The target is the lysozyme inhibitor LprI-like N-terminal domain-containing protein from Flavobacteriaceae.

Target sequence: MKSYLSLTLFLLIFSFSFGQRKLTESELINIQTQIEKDAVKLKDSLNSNKDEFTTEYEIEIKIDLYKVNELRKRKIEIDWSTAGMSNAVYQEEKGYDKLLNKYYSILKNKLSTEDRKALTESQRNWIKFRDSERKLSSIISYDQYSGGGTIQSNIRAGKFCEITEQRLIEIIGYINRIVE

Starting minibinder sequence: MLEELKRQFEESMLDAVERLRRDGISRKEFWDELEAIFQDYGEIYKAFGYSPSLFADIYFDFLGNFDYLLERFR

Modelled complex:
Amino acid sequence: MKSYLSLTLFLLIFSFSFGQRKLTESELINIQTQIEKDAVKLKDSLNSNKDEFTTEYEIEIKIDLYKVNELRKRKIEIDWSTAGMSNAVYQEEKGYDKLLNKYYSILKNKLSTEDRKALTESQRNWIKFRDSERKLSSIISYDQYSGGGTIQSNIRAGKFCEITEQRLIEIIGYINRIVE
Amino acid sequence: MLEELKRQFEESMLDAVERLRRDGISRKEFWDELEAIFQDYGEIYKAFGYSPSLFADIYFDFLGNFDYLLERFR
Repeated sequence: MKSYLSLTLFLLIFSFSFGQRKLTESELINIQTQIEKDAVKLKDSLNSNKDEFTTEYEIEIKIDLYKVNELRKRKIEIDWSTAGMSNAVYQEEKGYDKLLNKYYSILKNKLSTEDRKALTESQRNWIKFRDSERKLSSIISYDQYSGGGTIQSNIRAGKFCEITEQRLIEIIGYINRIVE
Repeated sequence: MLEELKRQFEESMLDAVERLRRDGISRKEFWDELEAIFQDYGEIYKAFGYSPSLFADIYFDFLGNFDYLLERFR
């Protein structure tokens, strides 16, 4: 038995299995496409299991969060370097920001014109808080405060993502409290 | 095997916290050690066919709770 081809194929498989690498544009497009297909399957499953108490937003929220969470996971599956993980977590934050804008608009439309003023003011103040926290978090990562290291990129990305995710959860919570 | 790898990963990071508190390693040495631990386990996880993303969530949770962990070892 000639194992030259088998050994070469085996070594190629091992190399492919053992290395982290930078995500290509083609891989990103393929990941996003597969997430959309998987999200359709998840949505079908959730719809088939819903009962008289399941709301339309409940399923929509789960699907929206699923897509954001899966993009982070599948990007890190390929590239778990410090820079790669920061990229994945910043993209996750952008995903939450898009959802925050979506669900903020939904909540706003559920309120009277007069009561929307309170929501708009609350959101404006949160944006000021977010921007000041981002600045503070970046300052704390300076070598003189943190001790430094490339890991500070991950800590910063995590903090940015957490701030936006927390606000999204709060806005969704308000939507869920409004009588239907 | 996955549960044992998770336990070893968490233990390695907690050992680094103990060295920061007890042995007086610099804050930079601590951070570099955490990053090295994560990179080592990333290679191990991938070698066993597990997704690196499975332990990345543990890692980010650890990094986000650092002050809490320091209080536990005061």

All structures and outcomes here are computed predictions, and none has been tested in an experiment.

The binder's L34, in helix 2, grazes the target's I151, while A47 has no steady partner. Does the L34K/A47V variant bind worse than its parent, the starting design?

Prediction: Yes, far worse. V47 reaches the target's F16 and Y59 gains a hydrogen bond to N154, but R27 leaves G147. A charged lysine may be unwelcome beside the nonpolar I151, though neither change is tested alone.

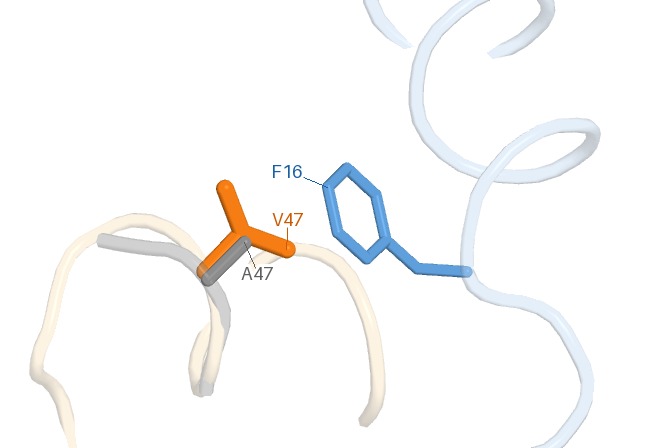
A47V near the target's F16, with the old binder laid onto the new pose, the old side chain gray, the new one orange and target residues blue. Only one of the repeated predictions is pictured each time, with dashes for its possible hydrogen bonds; the text follows the consensus of the predictions, so the two can differ.

The binder's K28, in helix 2, brushes the target's G147, and S53, in helix 3, packs against K73 and I76. Does the K28R/S53A variant outperform the parent at binding?

Prediction: Yes, it outperforms, and becomes the new parent. R28 lies against the target's G147 and G149, while A53 keeps serine's partners. Arginine's flat tip may suit the exposed backbone of this glycine loop, and alanine favors a helix. Either could be responsible.

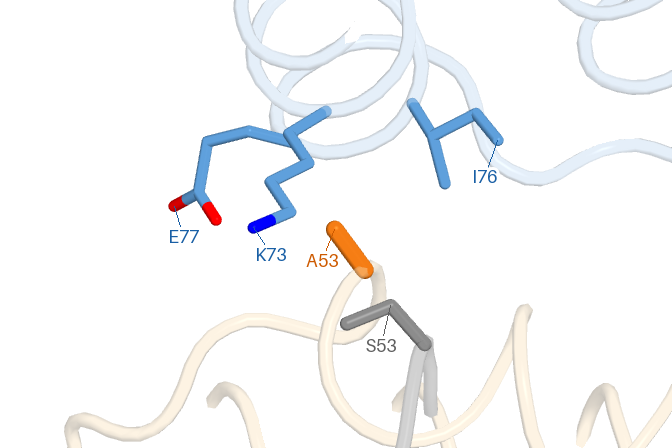
S53A with the target's K73, I76 and E77.

The binder's G42 barely meets the target's W80, and Y59 rests on M85 and I151. Up, down or flat: how does G42K/Y59L affect binding?

Prediction: Down, sharply. K42 packs on the target's W80 and hydrogen-bonds to its backbone, but F38 and Q39 lose their hold on that residue. L59 only skims M85 and N154. Crowding by lysine and the loss of tyrosine's ring may both contribute.

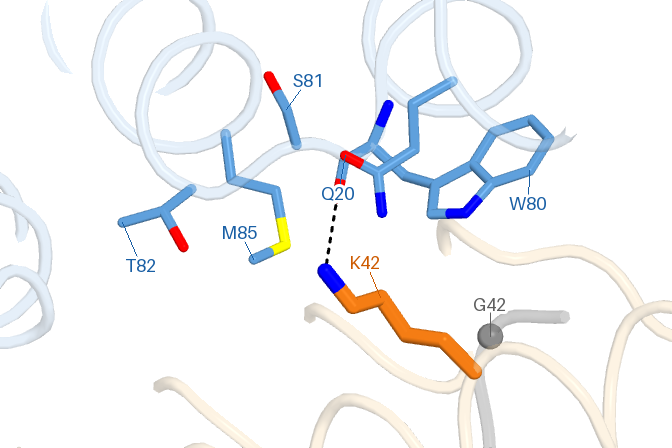
G42K with the target's Q20, W80, S81, T82 and M85.

The binder's K46 forms a salt bridge with the target's E77 and leans on W80, while A53 sits against K73 and I76. Is K46N/A53D a weaker binder than the parent?

Prediction: Yes, weaker. D53 gains a salt bridge to the target's R72, but N46 keeps only the W80 contact. The new charge pair may not repay the lost one, or aspartate may sit uneasily near the acidic E77.

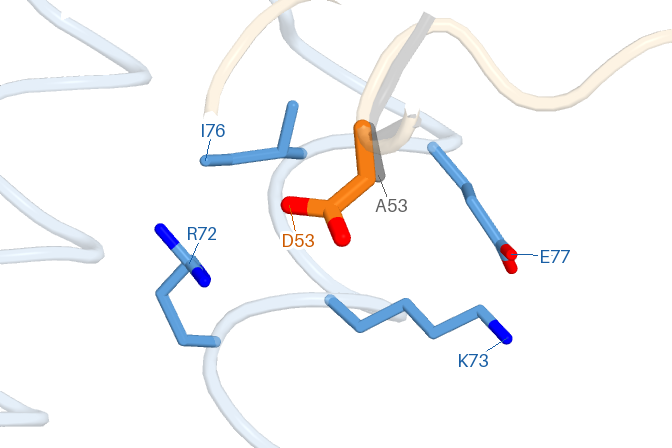
A53D with the target's R72, K73, I76 and E77.

The binder's E43 hydrogen-bonds to the target's S17 and touches W80. F60, in helix 3, nestles among M85, V89, N154 and G158. Does E43L/F60W bind better than the parent?

Prediction: No, it underperforms. L43 cannot make the hydrogen bond, while W60 keeps the same neighbors. The larger ring may fit poorly, but this pair cannot separate the two effects.

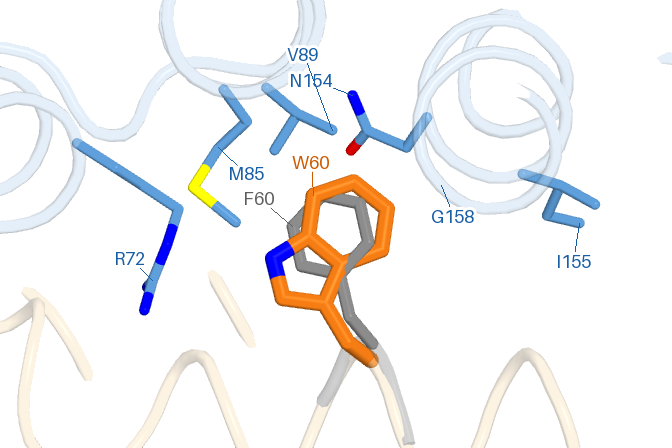
F60W with the target's R72, M85, V89, N154, I155 and G158.

Now E43L comes alone, replacing the glutamate that meets the target's S17 and W80. Does binding go up, go down or stay flat?

Prediction: Flat. L43 only grazes the target's G19 and W80, so the S17 hydrogen bond seems dispensable. That points to F60W as the likely cost in the previous variant.

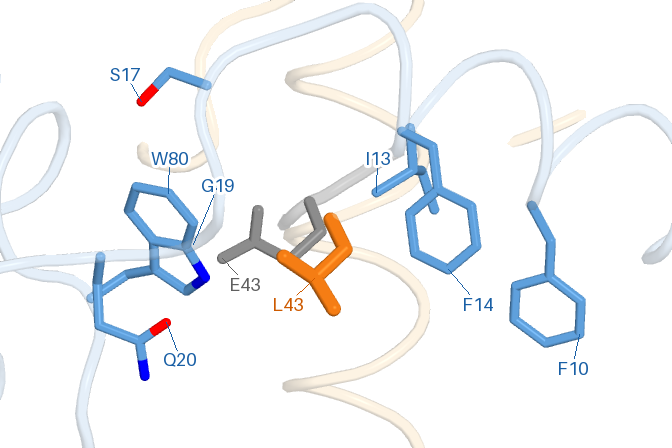
E43L with the target's F10, I13, F14, S17, G19, Q20 and W80.

The binder's F38, in helix 2, packs against the target's W80 and M85. Is the F38L variant worse at binding than the parent?

Prediction: Yes, worse. L38 keeps M85 but loses W80, and the binder's L63 slips off I151, although Y59 gains a hydrogen bond to N154. Leucine is probably too small to span both of phenylalanine's partners.

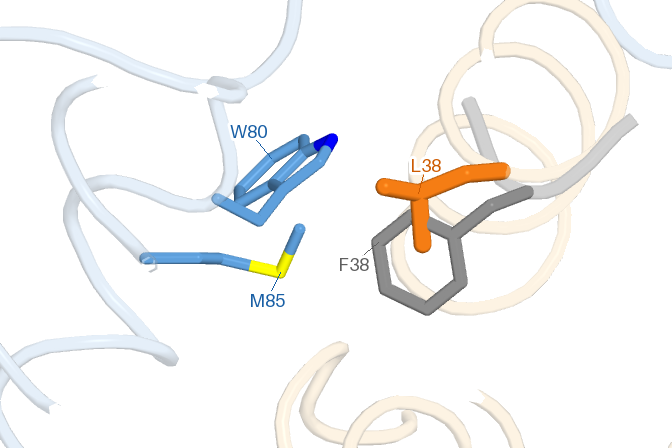
F38L with the target's W80 and M85.

The binder's Y59 covers the target's M85 and I151, and F60 contacts M85, V89, N154 and G158. Does Y59L/F60N outperform the parent?

Prediction: No, it binds far worse. L59 scarcely reaches M85, and N60 has no steady partner. Removing both rings probably leaves this largely hydrophobic patch poorly covered.

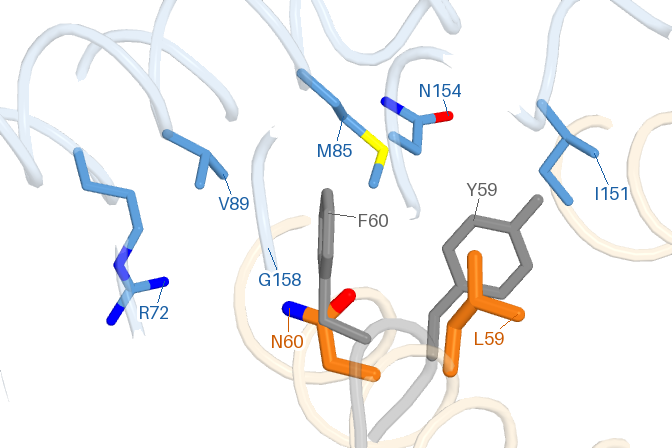
Y59L and F60N with the target's R72, M85, V89, I151, N154 and G158.

The binder's A56, in helix 3, rests against the target's I76. Up, down or flat: what does A56I do to binding?

Prediction: Down. I56 reaches the target's M85 as well as I76, but F60 loses its own contact with M85. The branched side chain seems to crowd a useful neighbor.

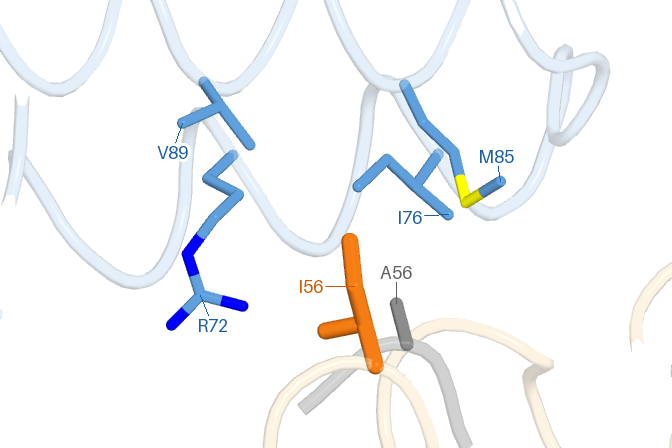
A56I with the target's R72, I76, M85 and V89.

E43R reverses the charge of the binder residue that meets the target's S17 and W80. Does this variant bind worse than the parent?

Prediction: No, they are comparable. R43 loses the hydrogen bond and only brushes W80. With glutamate, leucine and arginine faring alike, this position appears to contribute little.

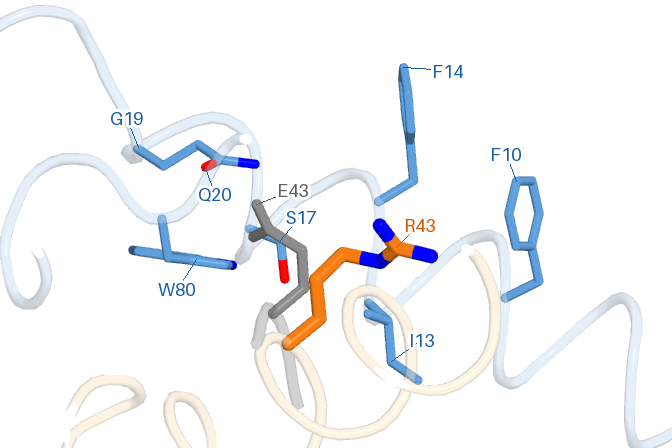
E43R with the target's F10, I13, F14, S17, G19, Q20 and W80.

The binder's D15, in helix 1, and G24, in the following loop, make no lasting contact with the target. Does D15N/G24E outperform the parent at binding?

Prediction: No, they perform alike. Neither new residue engages the target, which probably explains the indifference.

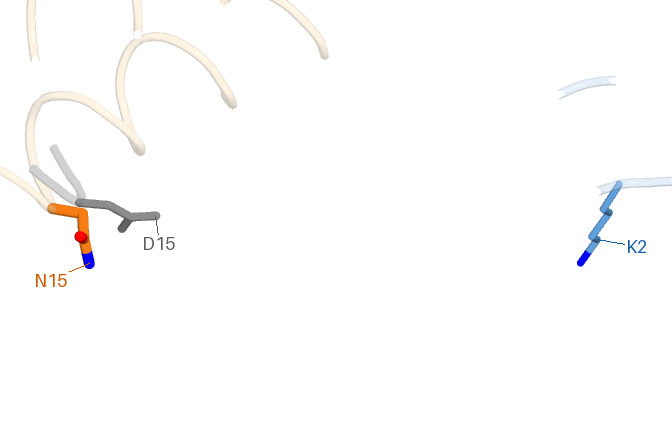
D15N with the target's K2.

The binder's R28 lies along the target's G147 and G149, and F38 spans W80 and M85. Does R28F/F38N send binding up or down, or leave it flat?

Prediction: Down. F28 keeps only G147, and N38 barely reaches either partner. The binder's F55 now packs on W80, apparently without making up the loss. The result agrees with F38L, though R28F may share the cost.

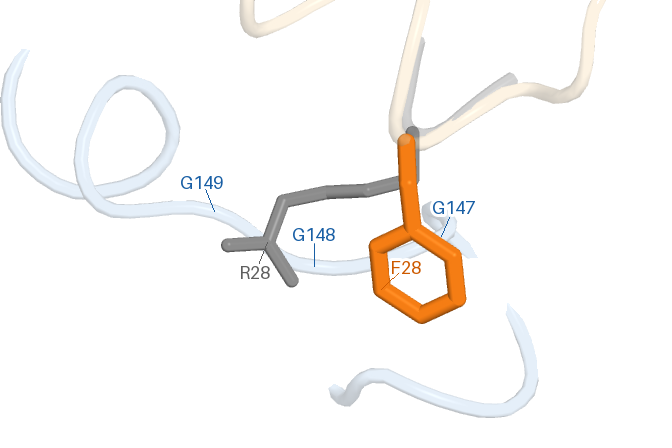
R28F with the target's G147, G148 and G149.

The binder's L63, in helix 3, packs against the target's I151 and I155. Is L63Y worse at binding than the parent?

Prediction: Yes, worse. Y63 touches the same isoleucines, so the contacts offer no explanation. A rigid ring with a polar tip may fit them less comfortably than leucine.

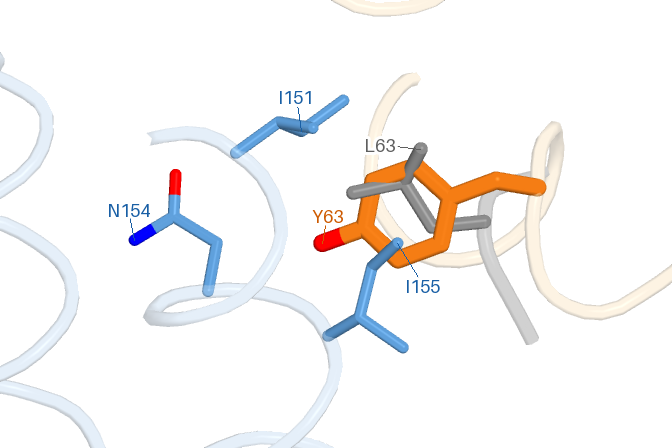
L63Y with the target's I151, N154 and I155.

The binder's P52, at the start of helix 3, sits on the target's W80. Does the P52V variant outperform the parent?

Prediction: Yes, it binds better and is carried forward. V52 keeps the W80 contact, and the backbones of V52 and A53 now hydrogen-bond to the target's E77. K46 also gains a bond to E77's backbone. Proline has no backbone NH, so replacing it probably lets the acidic E77 cap the start of the helix.

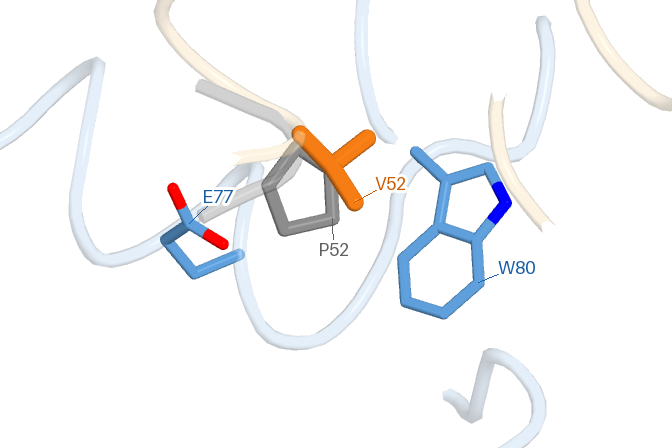
P52V with the target's E77 and W80.

In this new parent, L34 packs against the target's I151. Up, down or flat: how does L34M affect binding?

Prediction: Flat. M34 only grazes I151. That contact seems minor, and methionine preserves the position's nonpolar character.

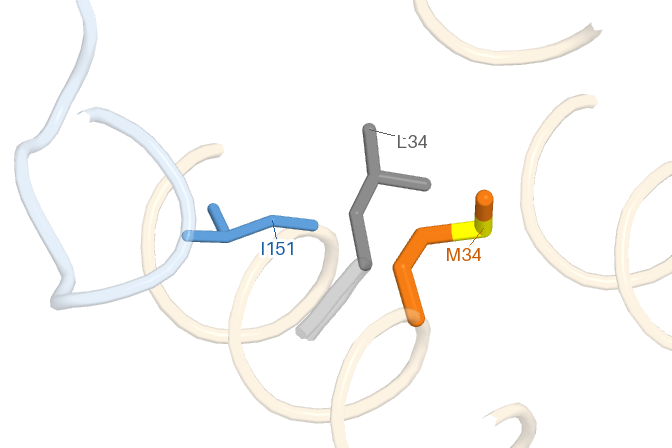
L34M with the target's I151.

The binder's F30 and E33, both in helix 2, have no steady target partners. Does F30L/E33D bind worse than the parent?

Prediction: No, they are comparable. Neither replacement engages the target. The binder's R27, L34 and A53 lose their packing against G147, I151 and E77 respectively, which suggests those contacts matter little.

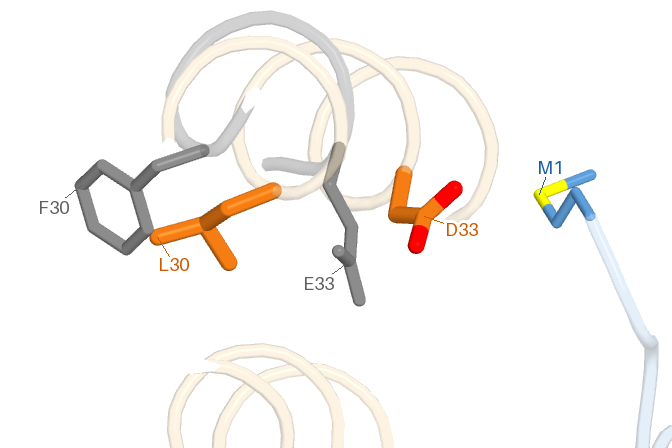
F30L and E33D with the target's M1.

F38L now enters the parent carrying V52, where F38 still spans the target's W80 and M85. Does it outperform this parent at binding?

Prediction: No, it underperforms. L38 again loses W80, and this time the binder's K46 also loses its salt bridge to E77. The repeated result suggests that the ring's reach matters in both backgrounds.

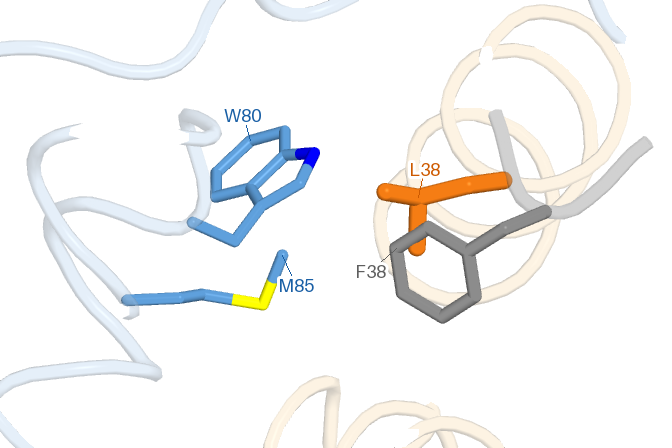
F38L in the V52 parent, with the target's W80 and M85.

The binder's W31, in helix 2, hydrogen-bonds to the backbone of the target's S146 and packs on I151 and I155. Up, down or flat for binding with W31N?

Prediction: Flat. N31 bonds to the backbone of S146 and G148 and still touches I151, but it loses I155, and Y59 leaves I151. The added hydrogen bonding may offset the lost packing.

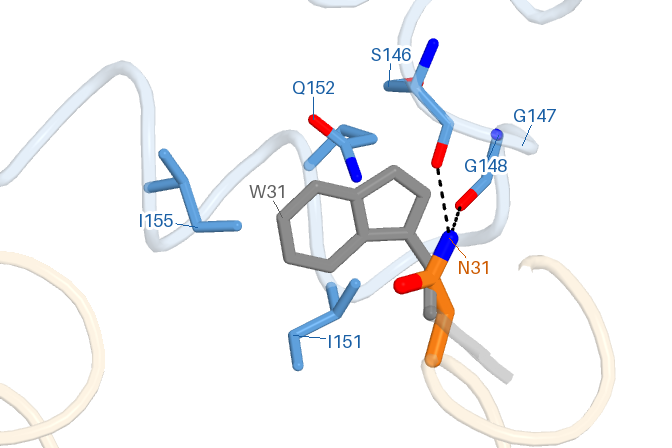
W31N with the target's S146, G147, G148, I151, Q152 and I155.

The best design overall carries K28R, P52V and S53A, and is predicted to bind better than the start, with a confidently modelled interface.

Final sequence: MLEELKRQFEESMLDAVERLRRDGISRREFWDELEAIFQDYGEIYKAFGYSVALFADIYFDFLGNFDYLLERFR

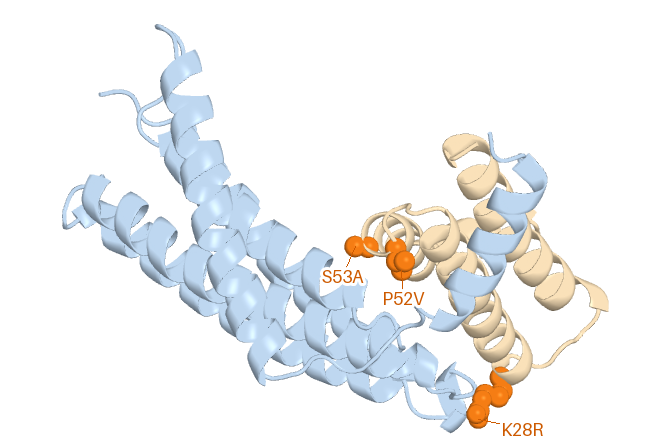
The final complex, with the target pale blue, the binder pale orange and the side chains that differ from the start as orange spheres.

What, then, does this target want from a binder?

The predictions favor well-fitted nonpolar side chains over the target's W80, M85, V89, I151 and I155. That means phenylalanine at binder positions 38 and 60, leucine at 63 and a small alanine at 56. Tyrosine at 59 also looks worth keeping, although it is only ever replaced alongside another change. Extra bulk at 56, 63 and probably 60 is disfavored, as is a smaller side chain at 38.

Around the target's E77, the predictions favor a free backbone NH at binder position 52, which valine supplies and proline cannot. The best design also has lysine at 46 for the salt bridge, alanine at 53, and arginine at 28 against the target's glycine loop, though none is tested alone. Lysine at 34 or 42 and aspartate at 53 appear only in paired variants predicted to bind worse, so they call for caution.

Binder position 31 accepts tryptophan or asparagine, both of which hydrogen-bond to the target's loop backbone. Position 43 is permissive, and 15, 24, 30, 33 and 34 tolerate the mostly mild changes seen in the comparable variants. Throughout, the predictions favor preserving the fit of neighboring residues over adding a contact at their expense.